Student: The target is an archaeal YjbQ family protein: MRVYVKELSVSTKSRRDLVNITSLVEDAVRESGVSDGIALAFVAHATAALFANEDEPNLRRDYMALFERLVPQDGRYEHNKIDDNGDAHLLSALLKQHYIFPVKGGRLVRGTWQELFLAEFDGPRLRRITVVVMGDGGRS

The starting minibinder is: SSMEEAMAFFAEFFQAAAEYVRENGLDLSDDQIMQLMAQALKDYVKANNANGGGGEVDIDKDEFLEYFRRVVEEAMRDDDHHHHHH

Co-folded model of the target and the binder:
Amino acid sequence: MRVYVKELSVSTKSRRDLVNITSLVEDAVRESGVSDGIALAFVAHATAALFANEDEPNLRRDYMALFERLVPQDGRYEHNKIDDNGDAHLLSALLKQHYIFPVKGGRLVRGTWQELFLAEFDGPRLRRITVVVMGDGGRS
Amino acid sequence: SSMEEAMAFFAEFFQAAAEYVRENGLDLSDDQIMQLMAQALKDYVKANNANGGGGEVDIDKDEFLEYFRRVVEEAMRDDDHHHHHH
């Protein structure tokens, strides 16, 4: 079993931001030499998240509008008695901090429109994403 | 298939990690267990590969659990910076 680990560094641009990281994960898969297996992505942050969906400009606006409707940035949050980011923690808790893709033929197995996003809720920041790729190597 | 073997590998190690968490009365979600597993695998690869890059890694469940235990203990120690019992 081959195991490859890569740490990605992603610079986010605003307090709330969406960054398509699919190509970075595909690059990690290619660098791993794994042809068949799985790829796992993780963010070890309580104010960021991962989710997979379509990368389309109108849908990006809809994601952001949904986040604002559910958890307004200027809402009243008890955590804000000790910090200024209670909204970011709540949005992170509604989503996931990891995602798993199958790997086949040295590439992620995903839907045609399926992209992996890093969701930033407390930026701008430099976010670290750990990618673990496991499987059999493409030595043939 | 190698995907089936990789999924079986991951599932076996996740089950072992989850059992360790349960047996020690730790309050960790599946997401937290997966994050700590990823850190344990990162630490193992770093210790067993000079460049920390990809390569063949021969790790069994008992060896993984030793790395997982260390990662959990370090995570609990960081929480203990704000320790409340006396």
């Amino acid at each position: 079993m081959r195991v490859y680990v890569k740490e990605l560094s992603v610079s986010t641009k605003s307090r709330r931001d969406l960054v398509n990281i699919t190509s970075l994960v595909e690059d990690a898969v290619r660098e791993s030499g794994v042809s068949d297996g799985i790829a796992l992505a993780f963010v070890a942050h309580a104010t960021a998240a991962l989710f997979a969906n379509e990368d389309e400009p109108n849908l990006r606006r809809d994601y952001m509008a949904l986040f604002e409707r559910l958890v307004p940035q200027d809402g009243r949050y008890e955590h804000n008695k000790i910090d200024d980011n209670g909204d970011a923690h709540l949005l992170s808790a509604l989503l996931k901090q990891h995602y798993i893709f199958p790997v086949k033929g040295g590439r992620l197995v995903r839907g045609t429109w399926q992209e992996l996003f890093l969701a930033e809720f407390d930026g701008p920041r430099l976010r670290r994403i750990t990618v673990v790729v496991m499987g059999d190597g493409g030595r043939s | 298939s190698s995907m089936e073997e990789a999924m079986a590998f991951f599932a076996e190690f996740f089950q072992a990690a989850a059992e360790y968490v349960r047996e020690n009365g730790l309050d960790l979600s599946d997401d937290q267990i997966m994050q700590l597993m990823a850190q344990a695998l990162k630490d193992y690869v770093k210790a067993n590969n000079a460049n920390g890059g990809g390569g063949e890694v021969d790790i069994d469940k008992d060896e993984f659990l030793e790395y997982f235990r260390r990662v959990v203990e370090e995570a609990m120690r960081d929480d203990d910076h704000h320790h409340h019992h006396h």

Tutor: All the structures and binding outcomes here are computed predictions, with nothing measured.

Student: If the binder carries S2A, does it lose grip on the target?

Tutor: No, its predicted grip stays about the same. Ala2, in the first helix, rests against the target's Asp36 and Asp136 just as Ser2 does, so the hydroxyl seems dispensable. The starting design remains our template.

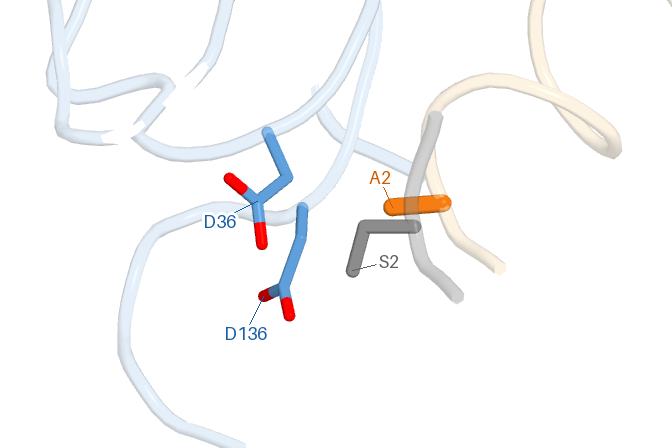
S2A beside the target's Asp36 and Asp136, with the old side chain gray, the new one orange and target residues blue. Each close-up shows one of several predicted models, with close polar atoms joined by dashes; the text goes by what most predictions agree on, which may be fewer bonds.

Student: Suppose we swap in S2D and D31V. Is that an upgrade?

Tutor: No, the prediction is more of a wash. Asp2 puts negative charge near those same target aspartates. In the second helix, Val31 gives up Asp31's salt bridge to target Lys96 and hydrogen bond to His98, meeting Ala44 and Gln97 instead. The pose shifts, which may offset these apparent costs. Neither mutation is kept.

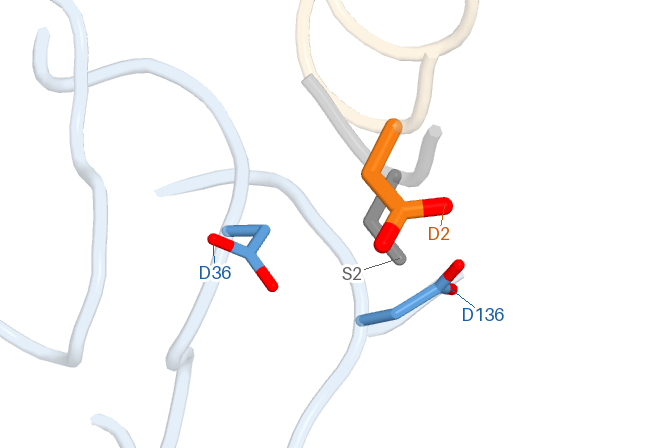
S2D with the target's Asp36 and Asp136.

Student: Where does a candidate with A18K, D31N and Q35E land relative to the template?

Tutor: Above it in predicted binding, so it becomes the template. Lys18 has no lasting target contact, and Asn31 only grazes target Phe42 and Gln97. Glu35 exchanges Gln35's hydrogen bond to the backbone of target Val43 for packing against Phe42 and Ala44. The binder's Met7 also reaches Ile100, while its Lys42 loses a salt bridge to Glu7. No single mutation can take the credit.

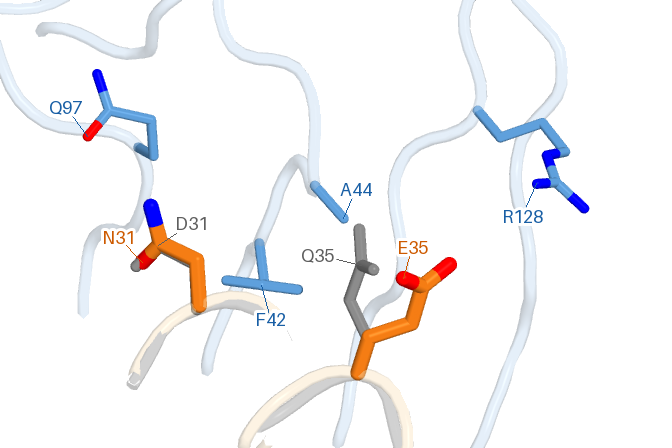
D31N and Q35E near target Phe42, Ala44 and Gln97, with the old binder laid onto the new pose.

Student: Is binding diminished by E56L?

Tutor: No, predicted binding is essentially undiminished. In the binder's loop, Glu56 hydrogen-bonds to the backbone of target Met1, whereas Leu56 lies against Arg2, Val3, Tyr4 and Val34. Nonpolar contact may roughly repay the lost bond. The template stays.

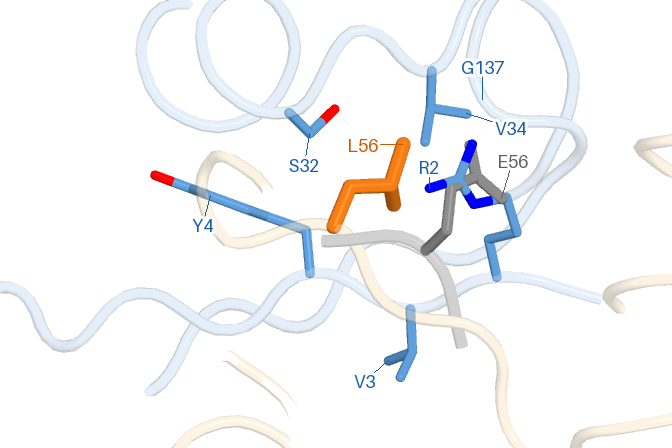
E56L among target Arg2, Val3, Tyr4 and Val34, with the old binder overlaid on the new pose.

Student: Judge A38M with E56A: does binding drop?

Tutor: No, it climbs in the prediction, and both mutations join the template. Ala38 hardly reaches the target, while the longer, flexible Met38 settles against its Phe42, Thr130 and Val132. Ala56 loses the bond to Met1 but makes backbone hydrogen bonds with target Arg2 and Ser32. The binder's Val57 and Ile59 now pair with the backbones of Val3 and Met1, much as a strand joins a sheet. Fuller packing, the reseated loop or both could be responsible.

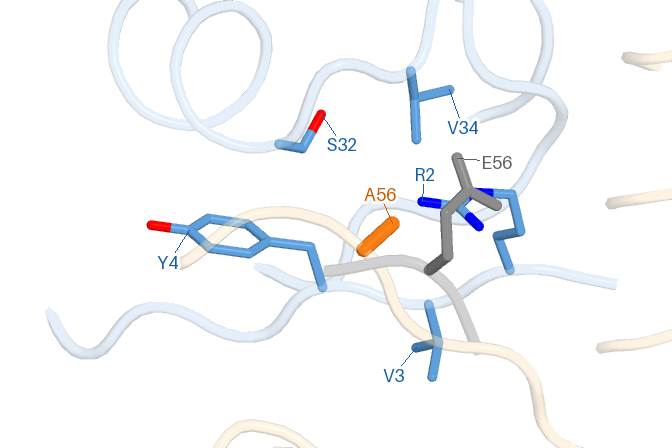
E56A near target Arg2, Val3 and Ser32, with the old binder overlaid on the new pose.

Student: Would I59L loosen the binder's grip?

Tutor: Yes, the modelled grip loosens, so Ile59 stays. Leu59 keeps both the backbone bond to target Met1 and the contact with Val3, so the contacts don't explain the loss. Isoleucine branches closer to the backbone and favors extended strands, which may suit this loop.

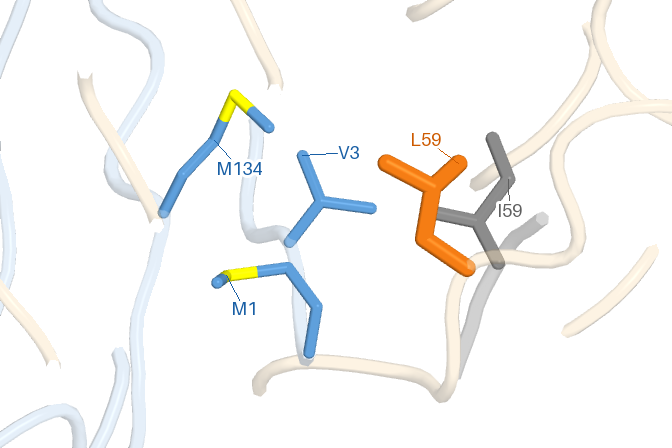
I59L with the target's Met1, Val3 and Met134.

Student: Suppose we combine M7D, G55A and A56L. Is that an upgrade?

Tutor: No, a predicted downgrade, and we drop it. Met7 lies against target Ile38 and Ile100, but the short, charged Asp7 only brushes Ile38. Ala55, like Gly55, has little contact. Leu56 adds packing against target Tyr4 and Val34 but lacks Ala56's backbone bonds. Either the lost hydrophobic cover or the altered loop could be costly.

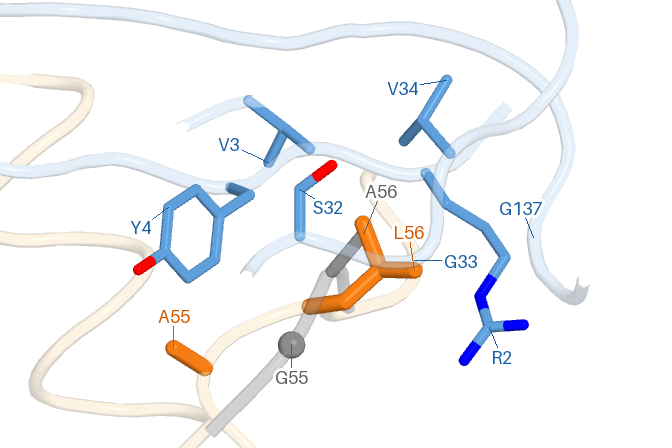
G55A and A56L near target Arg2, Val3, Tyr4 and Val34.

Student: Where does E5M with D58L land?

Tutor: On par with the template by prediction, so neither is adopted. Met5 removes a negative charge near target Asp136 but scarcely reaches Met1. Leu58 leans on target Arg2 more than Asp58 does, while the binder's Ala56 loses its hydrogen bond to that arginine. Small gains and losses may cancel.

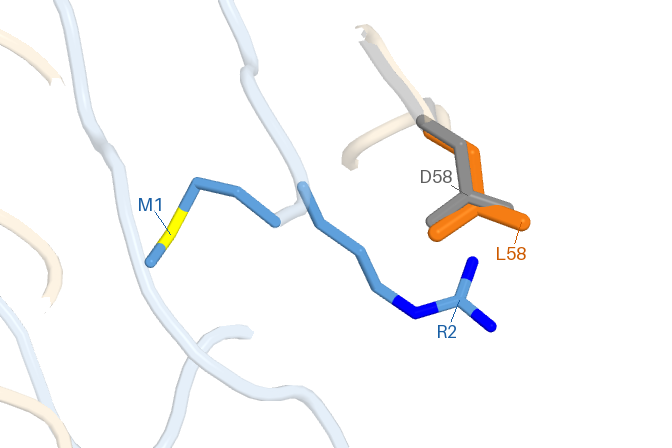
D58L beside the target's Met1 and Arg2.

Student: Is binding diminished with N31T, M34R and L41Y?

Tutor: Yes, computed binding is diminished, and the template stands. Thr31 is as peripheral as Asn31. Arg34 keeps Met34's contact with target Phe42 and adds His98. Tyr41 extends beyond Leu41's partner, target Val132, to Val3 and Met134, but the binder's Met38 loses Val132. Crowding, or polar groups on a greasy surface, may outweigh the added contact.

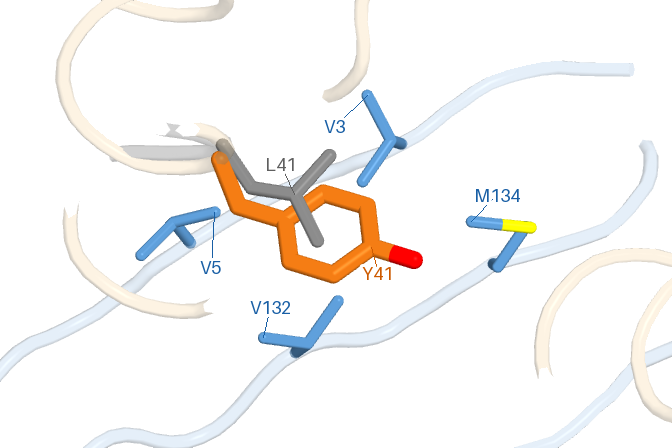
L41Y among the target's Val3, Val5, Val132 and Met134.

Student: Judge E5D with A56D: does binding drop?

Tutor: Yes, it drops sharply in the prediction, so both are discarded. Asp5 only skims target Met1. Asp56 loses Ala56's backbone bonds and hardly meets Met1 or Arg2. The binder's Val57 and Ile59 lose their backbone pairing too, although Gly55 picks up a bond to target Val3. The displaced loop is the likelier cause.

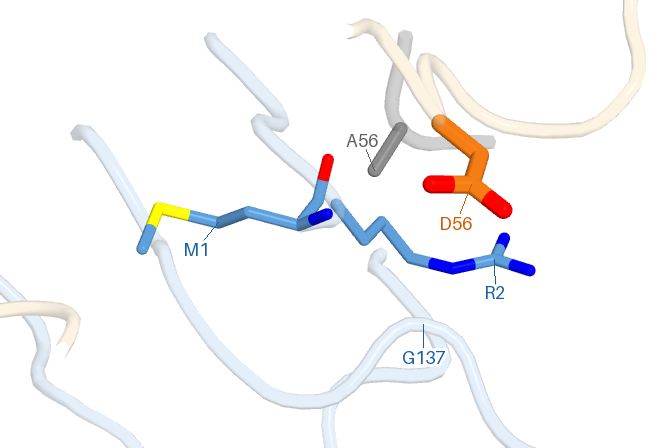
A56D near target Met1 and Arg2, with the old binder overlaid on the new pose.

Student: With A6I and D58W, does the binder lose grip?

Tutor: Yes, its predicted grip loosens greatly, and we keep neither. Ala6 already nestles among target Met1, Gly37, Ile38 and Met134. Ile6 adds Gly135, and Trp58 lies against Met1 and Arg2, which Asp58 only grazes. Yet the binder's Ser2 leaves Asp36. Extra bulk may lever the first helix out of place, though either mutation could be at fault.

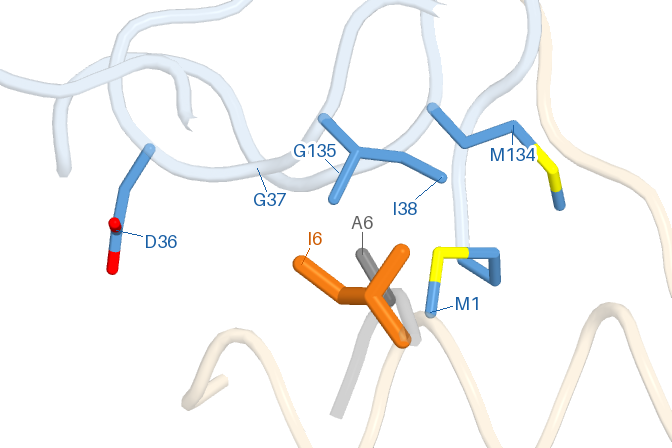
A6I among the target's Met1, Gly37, Ile38, Met134 and Gly135.

Student: Suppose we try A6I, E35M and I59V together. Is that an upgrade?

Tutor: No, a large predicted downgrade, also discarded. The complex has no reliable arrangement, so I can't describe new contacts. The mutations alter Ala6's snug site, Glu35's contact with target Phe42 and Ala44, and Ile59's place against Val3. Ile6 appears in both of these poor candidates, which is suggestive, but it never appears alone.

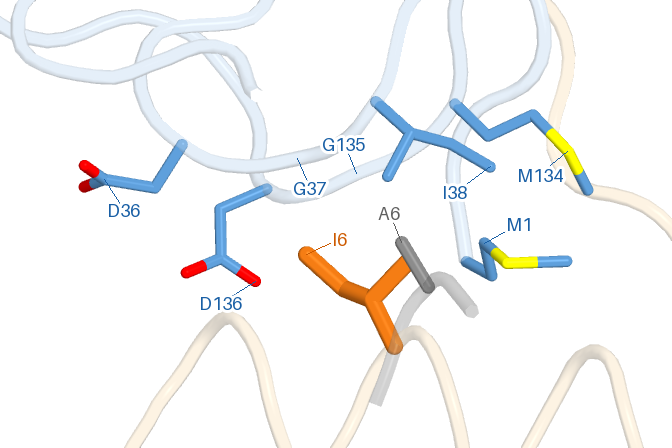
A6I with the target's Met1, Gly37, Ile38 and Met134.

Student: Where does I59E land relative to the template?

Tutor: Far below it in predicted binding, so Ile59 stays. Glu59 still touches target Met1, but loses the backbone bond to it and the packing against Val3. The binder's Ala6, Phe10 and Met38 also shed contacts. A carboxylate probably suits this nonpolar spot poorly, unsettling the helices along with the loop.

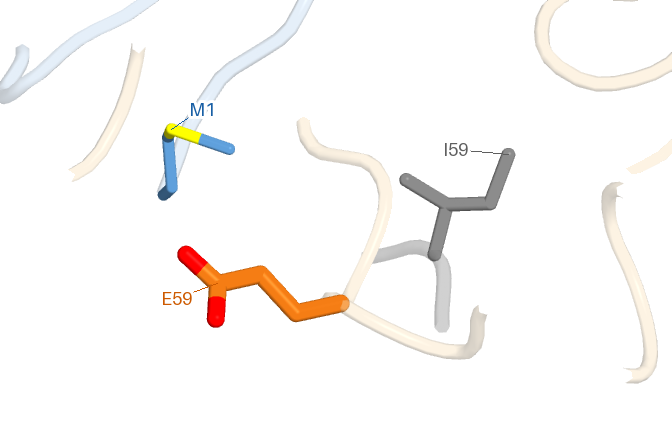
I59E beside target Met1, with the old binder overlaid on the new pose.

Student: Is binding diminished by M3A?

Tutor: No, it is predicted to be enhanced, and Ala3 enters the template. Met3 presses against target Pro102, whereas Ala3 only brushes Gly37, Ile38 and Pro102. No new bond explains the gain. Perhaps the small, helix-favoring residue lets the first helix sit more comfortably.

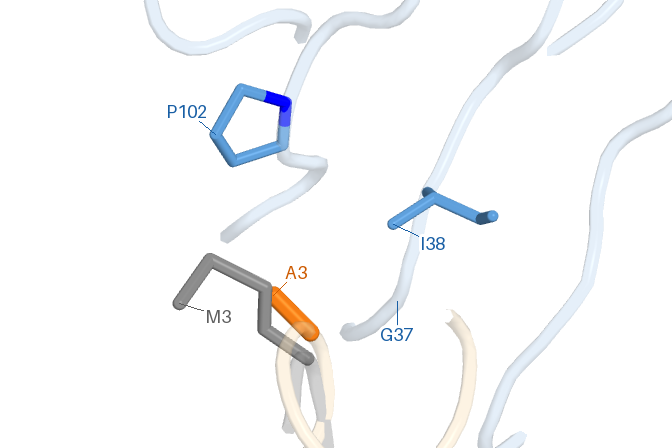
M3A near the target's Gly37, Ile38 and Pro102.

Student: Judge S2A, D43N and I59L together: does binding drop?

Tutor: Yes, modelled binding drops, so the template holds. Ala2 still meets target Asp36, neither residue at binder position 43 engages the target steadily, and Leu59 keeps Ile59's contacts. Earlier results point to I59L, which scores as a loss alone, whereas S2A alone makes little difference.

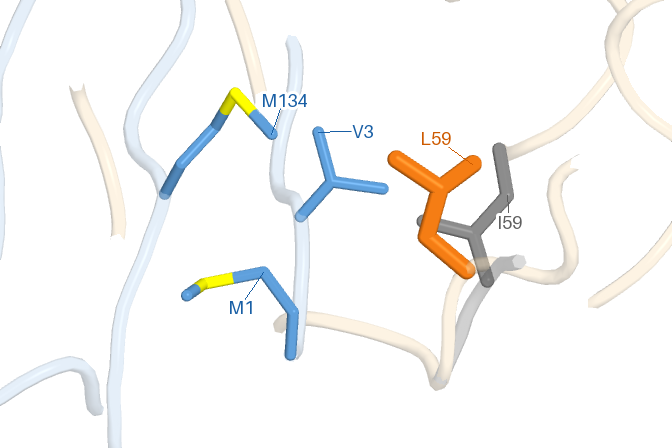
I59L beside the target's Met1, Val3 and Met134.

Student: Would S2A, F10W and H82D cost the binder any grip?

Tutor: No, the expected grip is much the same, and none is kept. Ala2 stays against target Asp36, and position 82, in the binder's histidine tail, has no stable contact either way. Trp10 retains Phe10's partners, target Leu40 and Met134, and adds Ile38. There seems to be room for the larger ring.

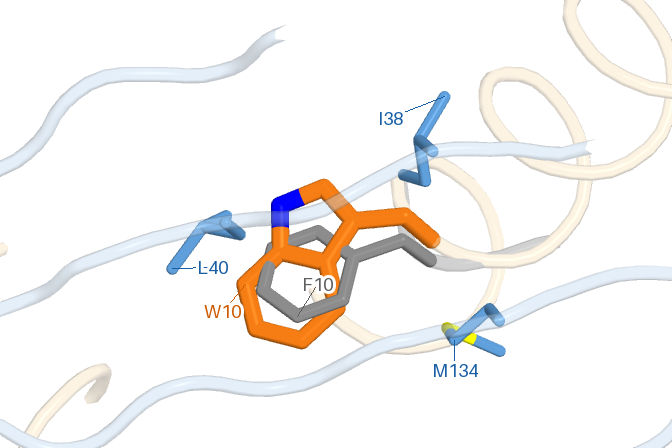
F10W with the target's Ile38, Leu40 and Met134.

Student: Suppose we swap in E12Q. Is that an upgrade?

Tutor: No, it is predicted to be a wash, so Glu12 stays. Neither side chain at this first-helix position holds on to the target, which probably explains why removing the charge matters so little.

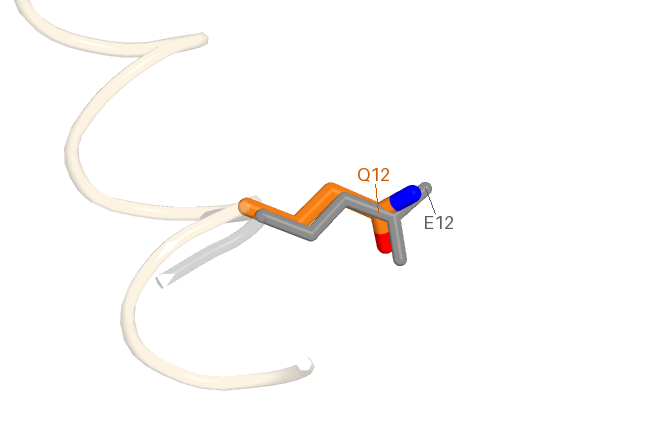
E12Q, with no target residue close enough to be drawn.

Student: Where does F10W land on its own?

Tutor: On par in the prediction, so we keep Phe10. Trp10 again adds target Ile38 to the contacts with Leu40 and Met134. Phenylalanine apparently covers this hydrophobic patch well enough already.

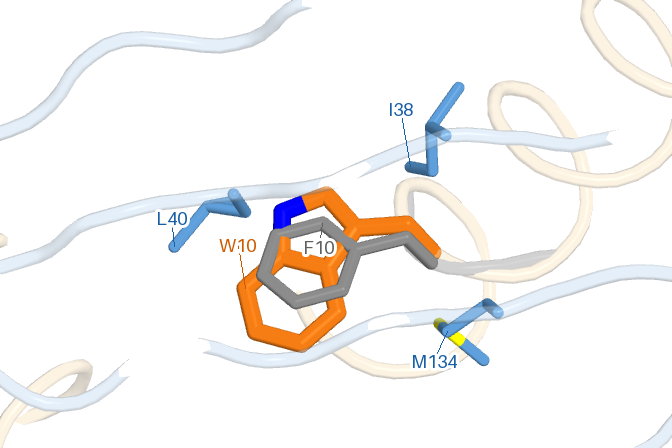
F10W alone, against the target's Ile38, Leu40 and Met134.

Student: Is binding diminished by A56E?

Tutor: Yes, predicted binding is greatly diminished, so Ala56 stays. Glu56 loses the backbone bonds to target Arg2 and Ser32 and the contact with Val3, making only a glancing touch on Arg2. The binder's Ile59 loses its bond to Met1, and Leu41 leaves Val132. This reversal suggests that Ala56 contributes to the earlier gain alongside Met38. As with Asp56, an acid seems incompatible with the closely paired loop, despite the nearby arginine.

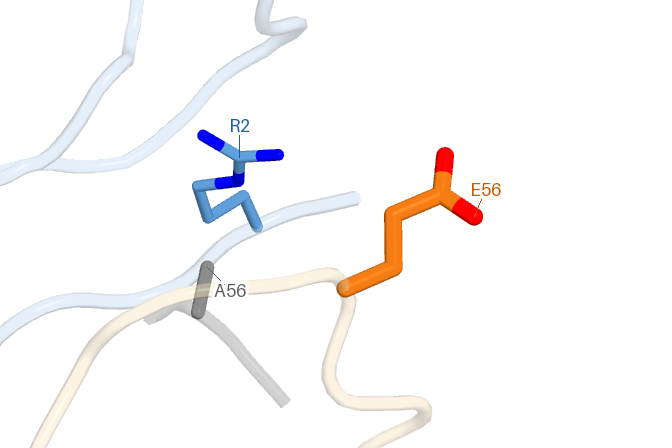
A56E beside the target's Arg2.

Student: Which design is best overall?

Tutor: The one carrying M3A, A18K, D31N, Q35E, A38M and E56A. It is predicted to bind far better than the start, with a confidently modelled interface: SSAEEAMAFFAEFFQAAKEYVRENGLDLSDNQIMELMMQALKDYVKANNANGGGGAVDIDKDEFLEYFRRVVEEAMRDDDHHHHHH

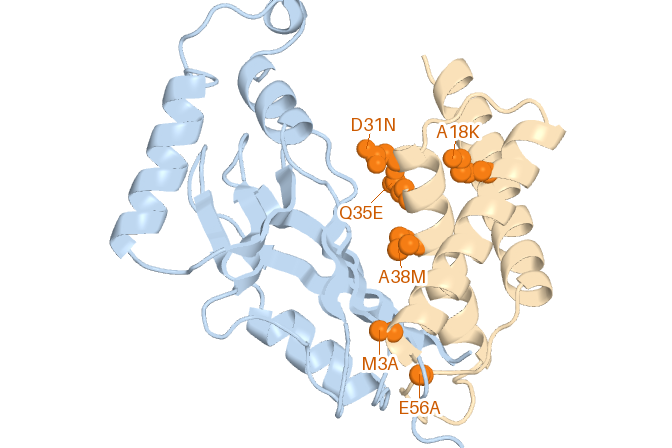
The final complex, with the target pale blue, the binder pale orange and side chains that differ from the start as orange spheres.

Student: What does this target want from a binder?

Tutor: The predictions favor hydrophobic cover of its strands, together with backbone pairing along its first few residues. In the binder's first helix, Met7, Phe9 and Phe10 cover target Met1, Ile38, Leu40, Ile100 and Met134, and tryptophan serves about equally at position 10. Alanine is favored over methionine at 3, and is probably the safer size at 6.

In the second helix, the best design sets nonpolar Met34, Met38, Leu41 and Val45 across target Phe42, Thr130, Val132 and Val3. The binder's Glu35 rests on Phe42 and Ala44, and its Lys42 forms a salt bridge with Glu7.

The loop has the clearest preferences: small, uncharged Ala56 and branched Ile59, which with Val57 hydrogen-bond to the target's backbone. The predictions argue against acids at 56 or 59, and even leucine at 59. Less certainly, since these come in combinations, they discourage added bulk at 6 or 41 and charge at 7 or 34. Extra contact alone is a poor guide, and changes at binder positions 2 and 12 offer little predicted benefit.